# Swapping side chains on a minibinder for a bacterial pyrophosphohydrolase

Our target is a bacterial guanosine-3',5'-bis(diphosphate) 3'-pyrophosphohydrolase.

Target sequence: MADSINFEILIMKTPTLADAIELATKAHAGQTDQSGADYIGHPLRMAAAVDGEDAKIVAVLHDTIEDTFVTEEYLREAGYPEHIVAAVLALTKRPDEEGSDEGYARFVERASQNPLARQVKLADLHDNMDLTRISNPKKKDFKRMKRYQRALDFLSNIA

Starting minibinder: QPLSRREEIIRAAQRFYRSFLRIIREESSSSSSSSSSSEEAAEDEEDARELIKAVISQYLAAQ

Nobody has measured binding here, so every structure and effect we discuss is a computer prediction.

Mutant 1. We begin in the binder's first helix, swapping glutamate 8 to glutamine. Glu8 only grazes the target's Thr132. Once the swap is made, the predicted interaction is about as strong as in the starting design, which we keep. Gln8 grazes the same threonine, so the negative charge probably contributes little here.

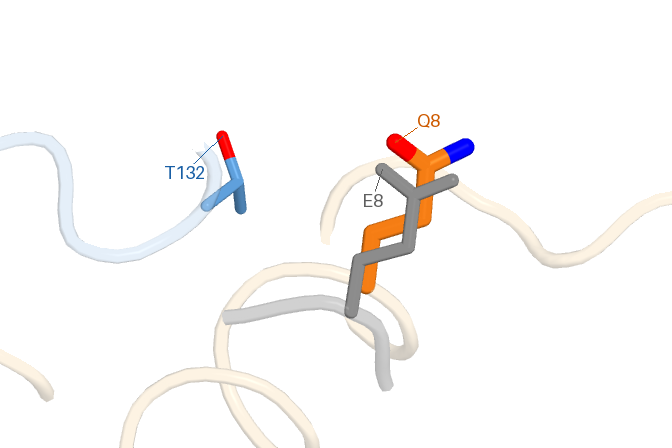
Glutamate 8 to glutamine beside Thr132, with the old side chain gray, the new one orange and target residues blue. Each close-up shows one of several predicted models, with close polar atoms joined by dashes; the text goes by what most predictions agree on, which may be fewer bonds.

Mutant 2. Next is alanine 12 to leucine, where the first helix rests against the target's Leu131 and Thr132. We would expect this mutant to bind about as tightly as the starting design, which stays. Leucine keeps both partners. Elsewhere, the binder's Ile24 and Asp44 gain contacts, while its Arg5 loses a salt bridge and its Phe16 loses some packing. The gains and losses may cancel.

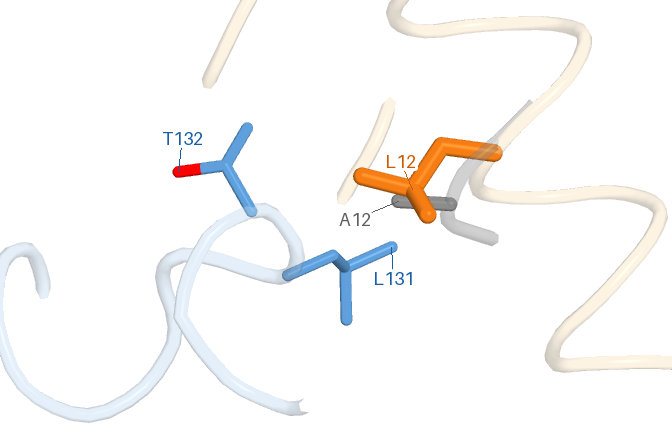
Alanine 12 to leucine, with the target's Leu131 and Thr132.

Mutant 3. One position along, we swap alanine 13 to isoleucine. The alanine only just reaches the target's Leu131. Benchmarked against the best design so far, the mutant is level in predicted binding and is set aside. Ile13 packs against Leu131 and the binder's Tyr59 hydrogen-bonds to that leucine's backbone, but Phe16 lets go of the target's Ile134, perhaps offsetting the benefit.

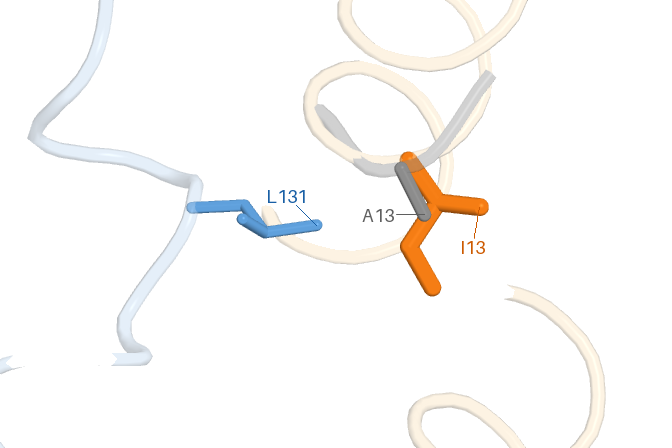
Alanine 13 to isoleucine, with the target's Leu131.

Mutant 4. Now take glutamate 8 to lysine, glutamate 27 to leucine and leucine 51 to alanine together. On the target, Glu8 brushes Thr132, Glu27 forms a salt bridge with Lys139, and Leu51, in our second helix, lies against Phe142, Met145, Lys146 and Gln149. As for binding, the prediction is worse, and we drop the set. The model cannot place this binder reliably. Losing a charge pair or a large hydrophobic side chain could each hurt, but we cannot separate the swaps.

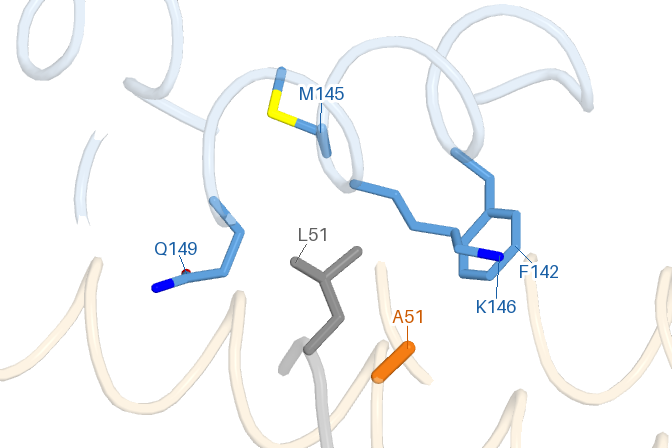
Leucine 51 to alanine, with the target's Phe142, Met145, Lys146 and Gln149.

Mutant 5. Here we combine arginine 5 to leucine, alanine 12 to leucine and leucine 51 to proline. Arg5 pairs with the target's Asp130, Ala12 sits against its Leu131 and Thr132, and Leu51 covers the patch around its Met145. Note that this combination is expected to weaken the complex greatly, so we discard it. No trustworthy arrangement emerges. Leu12 was tolerated alone, so suspicion falls on the lost salt bridge and especially on proline, which tends to disrupt helices.

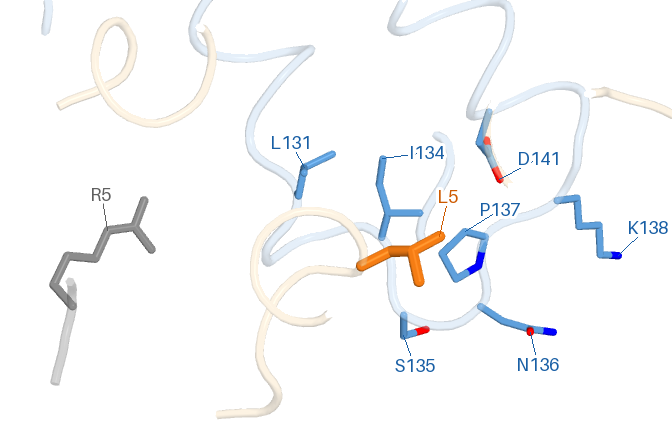
Arginine 5 to leucine, with the mutant overlaid on the earlier design's pose near the target's Leu131, Ile134, Pro137 and Asp141.

Mutant 6. This set is phenylalanine 16 to alanine, serine 28 to leucine and alanine 54 to isoleucine. Phe16 nestles among the target's Leu131, Ile134, Pro137, Asp141, Phe142 and Met145. Ser28 has no lasting partner, and Ala54 touches the target's Gln149. Within the binder, these changes decrease predicted affinity, and we leave them behind. The binder's position becomes uncertain. Removing the ring from its largely hydrophobic pocket is the likeliest cause, although that swap is not tested alone.

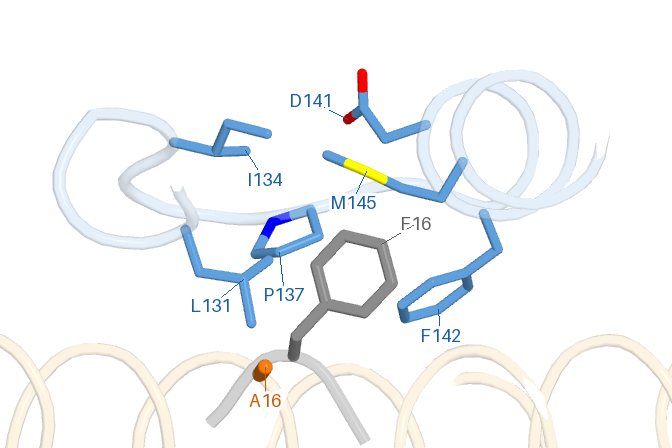
Phenylalanine 16 to alanine, with the target's Leu131, Ile134, Pro137, Asp141, Phe142 and Met145.

Mutant 7. In the second helix, we swap aspartate 47 to glutamate. Asp47 makes a salt bridge with the target's Lys146. With the swap in place, the modelled interaction is essentially preserved, and we keep aspartate. Glutamate holds the bridge and also lies against the lysine, whose flexible side chain can probably accommodate either acid.

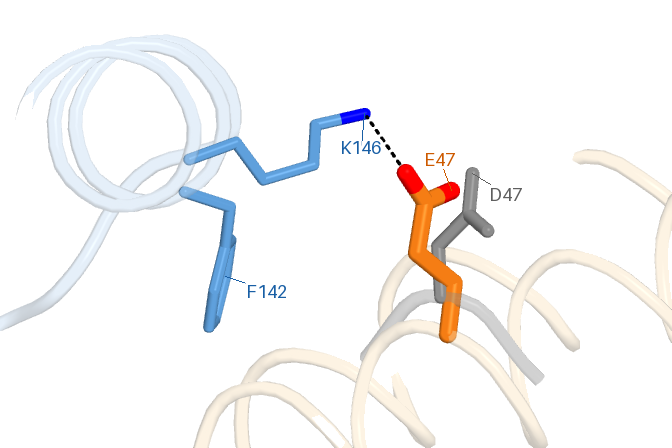
Aspartate 47 to glutamate, with the target's Phe142 and Lys146.

Mutant 8. Further along that helix comes glutamine 58 to threonine. Gln58 leans on the target's Leu152. One would expect this mutant to bind just about as tightly as the best design so far, so nothing changes. Threonine still reaches Leu152, suggesting that the contact does not need glutamine's amide.

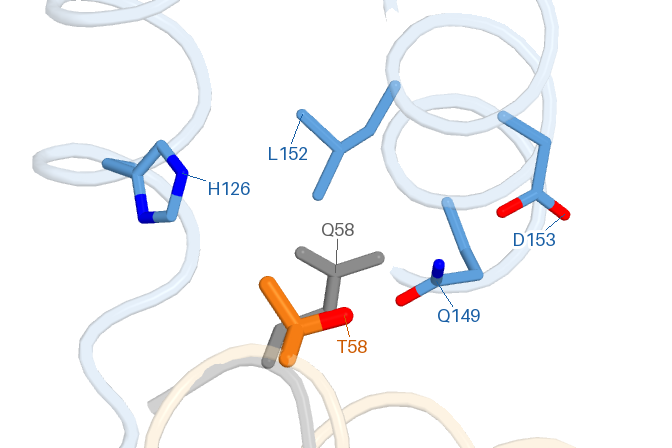
Glutamine 58 to threonine, with the target's His126, Gln149, Leu152 and Asp153.

Mutant 9. We now try serine 19 to glycine, phenylalanine 20 to tyrosine and leucine 51 to valine. On the target, Ser19 meets Pro137, Phe20 meets Lys139 and Phe142, and Leu51 spans Phe142, Met145, Lys146 and Gln149. Set beside the best design so far, the mutant ranks about equally for predicted binding and is not adopted. Gly19 hardly reaches the proline, Tyr20 keeps only Phe142, and Val51 keeps Met145 and Lys146. The thinner contacts do not explain the tie, though the lost ones may be dispensable.

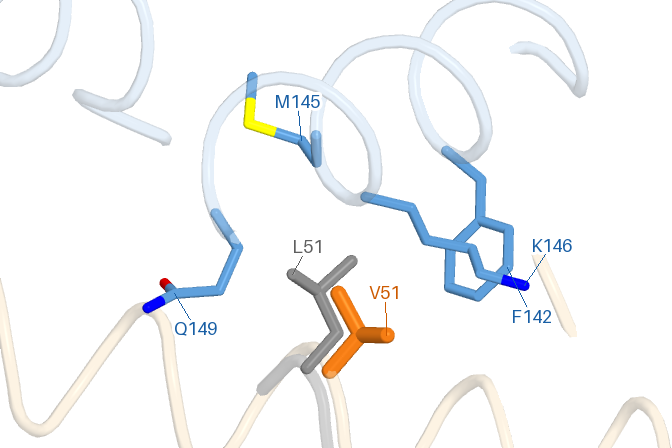
Leucine 51 to valine, with the target's Phe142, Met145, Lys146 and Gln149.

Mutant 10. We return to the first helix for alanine 12 to tyrosine, facing the target's Leu131 and Thr132. With this swap, the binder ends up binding worse in the prediction, so alanine stays. The model finds no dependable placement. Since leucine was tolerated, the site seems to have some room, but perhaps not enough for a long, rigid ring with a polar tip.

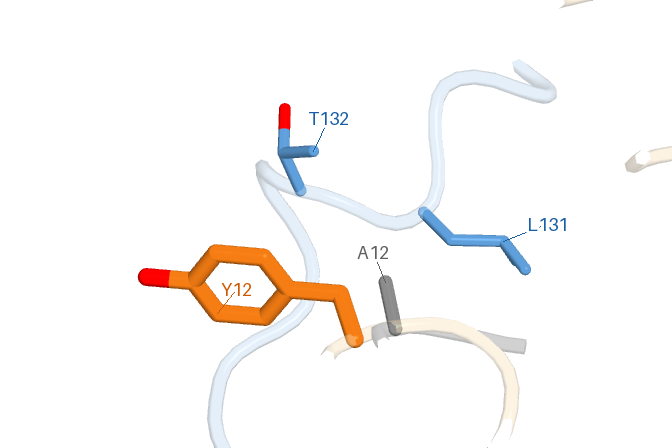
Alanine 12 to tyrosine, with the target's Leu131 and Thr132.

Mutant 11. Consider leucine 51 to isoleucine, on the patch formed by the target's Phe142, Met145, Lys146 and Gln149. This swap is expected to leave the complex about as strong as before, and we keep leucine. Ile51 gives up Phe142 but holds the rest, while the binder's Gln58 picks up the target's His126. The patch seems to accept more than one hydrophobic shape.

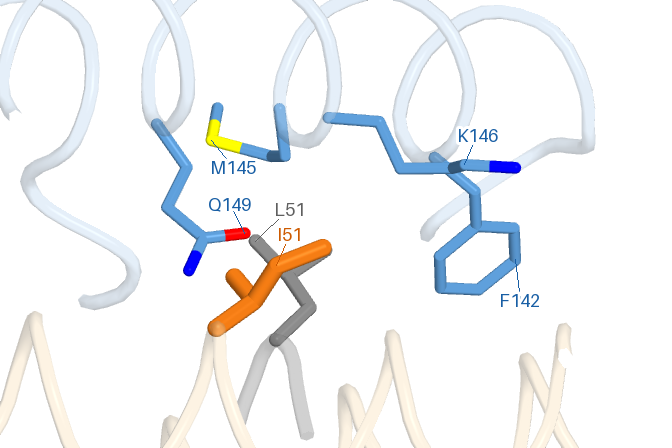
Leucine 51 to isoleucine, with the target's Phe142, Met145, Lys146 and Gln149.

Mutant 12. Our next swap is arginine 22 to lysine, at a first-helix position with no persistent target contact. The change does not appreciably alter the binder's computed affinity, and arginine stays. Lysine finds no regular partner either, and it keeps the charge, so the target probably sees little difference.

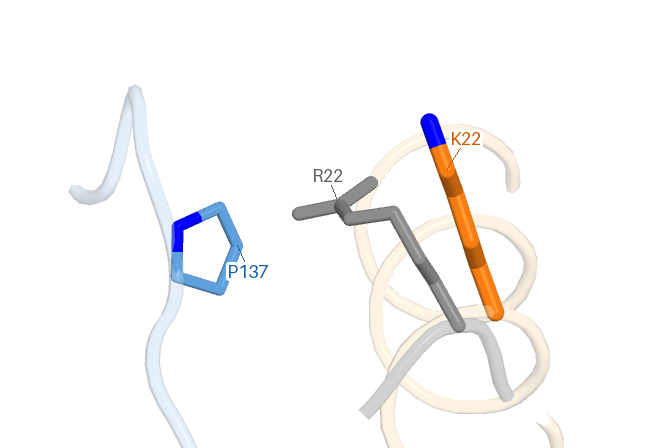
Arginine 22 to lysine, with the target's Pro137.

Mutant 13. In the second helix, we combine aspartate 44 to glutamine, valine 55 to isoleucine and glutamine 58 to leucine. On the target, Asp44 skims Phe142, Val55 touches Leu131, and Gln58 touches Leu152. Once these swaps are made, the predicted interaction is strengthened, and this becomes the best design so far. Gln44 only skims the target's Lys139 and Phe142, but Ile55 now reaches Met129 and Met145 as well as Leu131, and Leu58 adds His126 to Leu152. Fuller coverage of this hydrophobic surface is a plausible reason, though no swap can take the credit alone.

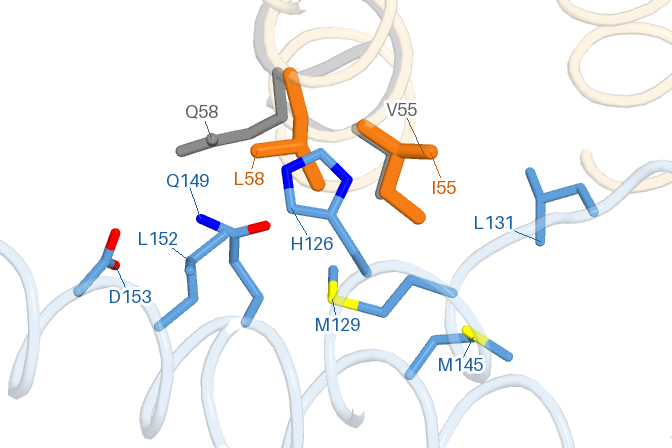
Valine 55 to isoleucine and glutamine 58 to leucine, with target residues including His126, Met129, Leu131, Met145 and Leu152.

Mutant 14. On that background, we swap phenylalanine 20 to isoleucine. The ring lies against the target's Lys139 and Phe142. One would expect this mutant to bind far more tightly than the best design so far, and it takes over. Ile20 touches just Phe142. The binder's Asp47 gains packing against the target's Lys146, while Phe16 loses Phe142. These contacts hardly explain so large a gain. Perhaps a compact side chain lets the helices settle better around Phe142 than a ring does.

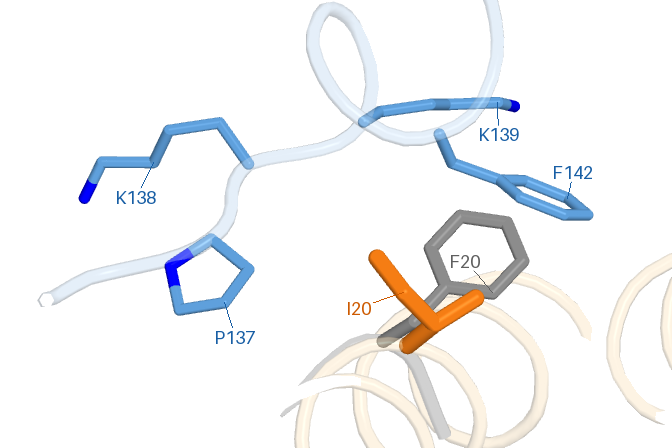
Phenylalanine 20 to isoleucine, with the target's Pro137, Lys138, Lys139 and Phe142.

Mutant 15. From the second helix, Ala48 also touches the target's Phe142, and we swap alanine 48 to leucine. Benchmarked against the best design so far, this mutant ranks higher for predicted binding, and we carry it forward. Leu48 presumably covers more of the same ring. Ile20 now also reaches the target's Pro137 and Lys138, and the binder's Arg5 no longer sits close to the target's Arg133, which may relieve some repulsion.

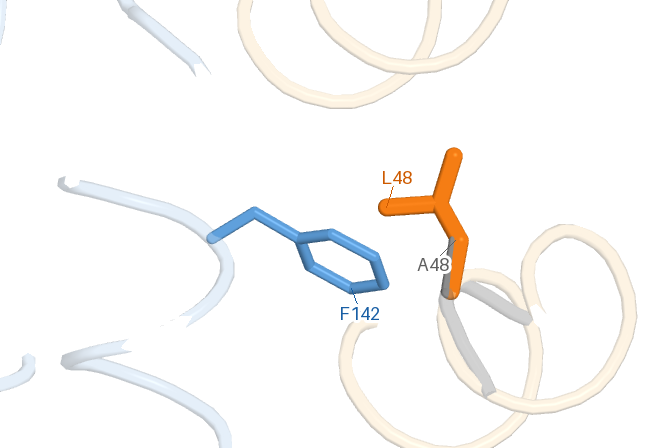
Alanine 48 to leucine, with the target's Phe142.

Mutant 16. Next comes alanine 54 to glutamine. In the current design, Ala54 makes only glancing contact with the target's Gln149. As for this swap, the binder is predicted to bind about as well as before, so we keep alanine. Gln54 rests against Gln149 and hydrogen-bonds to it and to the target's Asp153. Such bonds may do little more than replace bonds to water.

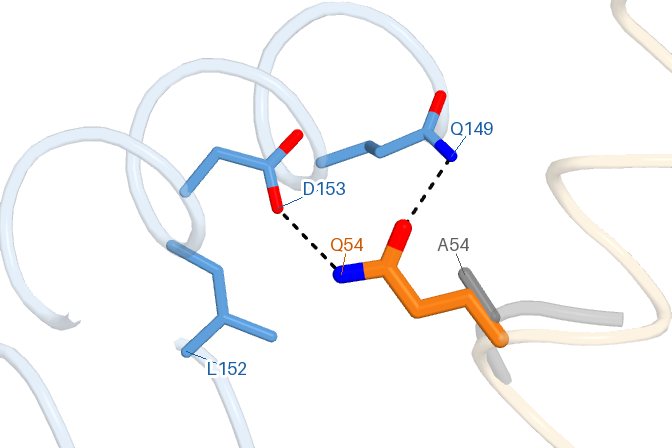
Alanine 54 to glutamine, with the target's Gln149, Leu152 and Asp153.

Mutant 17. We swap phenylalanine 16 to tyrosine, in the pocket lined by the target's Leu131, Pro137, Asp141 and Met145. Note that this is expected to weaken the complex, so phenylalanine stays. Tyrosine keeps those neighbors and hydrogen-bonds to the backbone of Asp141 and Phe142. The binder's Ile24 gains the target's Phe142, while Ile20 loses Lys138. The new bonds may not repay the cost of fitting a hydroxyl into the pocket and stripping away its water.

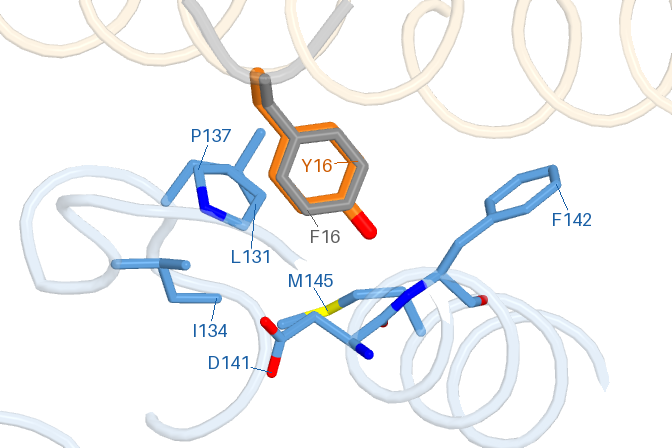
Phenylalanine 16 to tyrosine, with the target's Leu131, Ile134, Pro137, Asp141, Phe142 and Met145.

Mutant 18. Here we combine leucine 51 to phenylalanine, isoleucine 55 to valine and tyrosine 59 to leucine. On the target, Leu51 touches Phe142, Met145 and Gln149, and Ile55 touches Met129 and Leu131. Tyr59 lies against His126, Met129 and Asp130, hydrogen-bonding to the backbone of His126 and Asp130. These changes barely alter the binder's predicted affinity, and we pass over them. Phe51 loses Gln149, Val55 keeps both partners, Leu59 only touches Asp130, and Asp47 parts from the target's Lys146. The retained hydrophobic packing may matter more than the lost polar contacts.

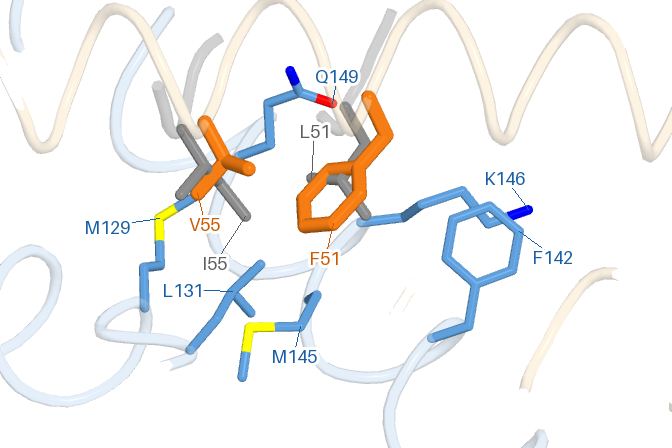
Leucine 51 to phenylalanine and isoleucine 55 to valine, with target residues including Met129, Leu131, Phe142 and Met145.

Mutant 19. We revisit aspartate 47 to glutamate, now that Asp47 both packs against the target's Lys146 and forms a salt bridge with it. Once the swap is made, the computed interaction stays about the same, and aspartate remains. Glutamate reproduces both contacts, again suggesting that either length will do.

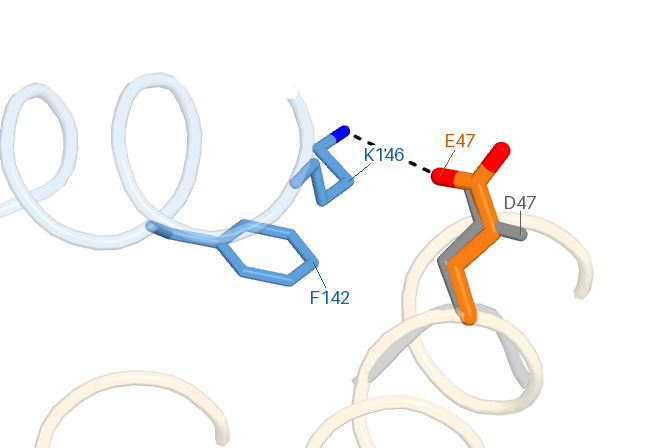
Aspartate 47 to glutamate, with the target's Phe142 and Lys146.

The best design overall is mutant 15, which carries Ile20, Gln44, Leu48, Ile55 and Leu58. It has a confidently modelled interface and is predicted to bind far better than the starting design.

Final sequence: QPLSRREEIIRAAQRFYRSILRIIREESSSSSSSSSSSEEAAEQEEDLRELIKAIISLYLAAQ

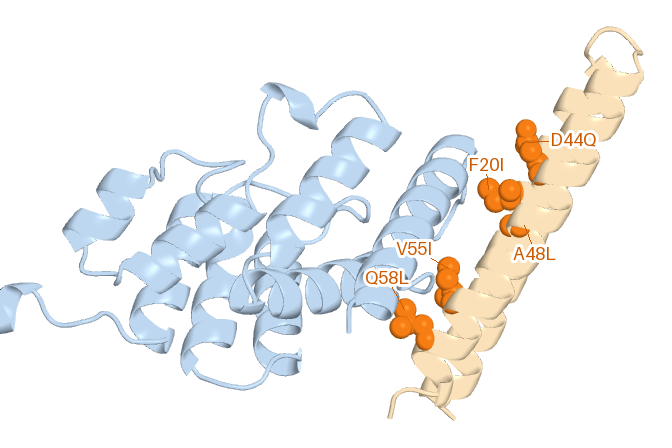
The final complex, with the target pale blue, the binder pale orange and the side chains that differ from the start as orange spheres.

So what does this target want? The predictions favor hydrophobic side chains from both binder helices, covering the target's Met129, Leu131, Pro137, Phe142 and Met145. They favor phenylalanine at binder position 16, with isoleucine at 20 and leucine at 48 against the target's Phe142. Ile55 and Leu58 extend the packing toward the target's Met129 and Leu152, though they arrive together with Gln44, and valine at 55 is tolerated in a later combination. Position 51 accepts several hydrophobic shapes.

Around that core, the favored design pairs Arg5, Glu27 and Asp47 with the target's Asp130, Lys139 and Lys146, and its Arg15 and Tyr59 hydrogen-bond to the target's backbone. None of these is shown to be essential, and extra hydrogen bonds at 16 or 54 bring no predicted gain. The predictions argue against tyrosine at 12 or 16 and against keeping phenylalanine at 20. Less certainly, because these swaps come only in combinations, they also argue against alanine at 16 and against alanine or proline at 51.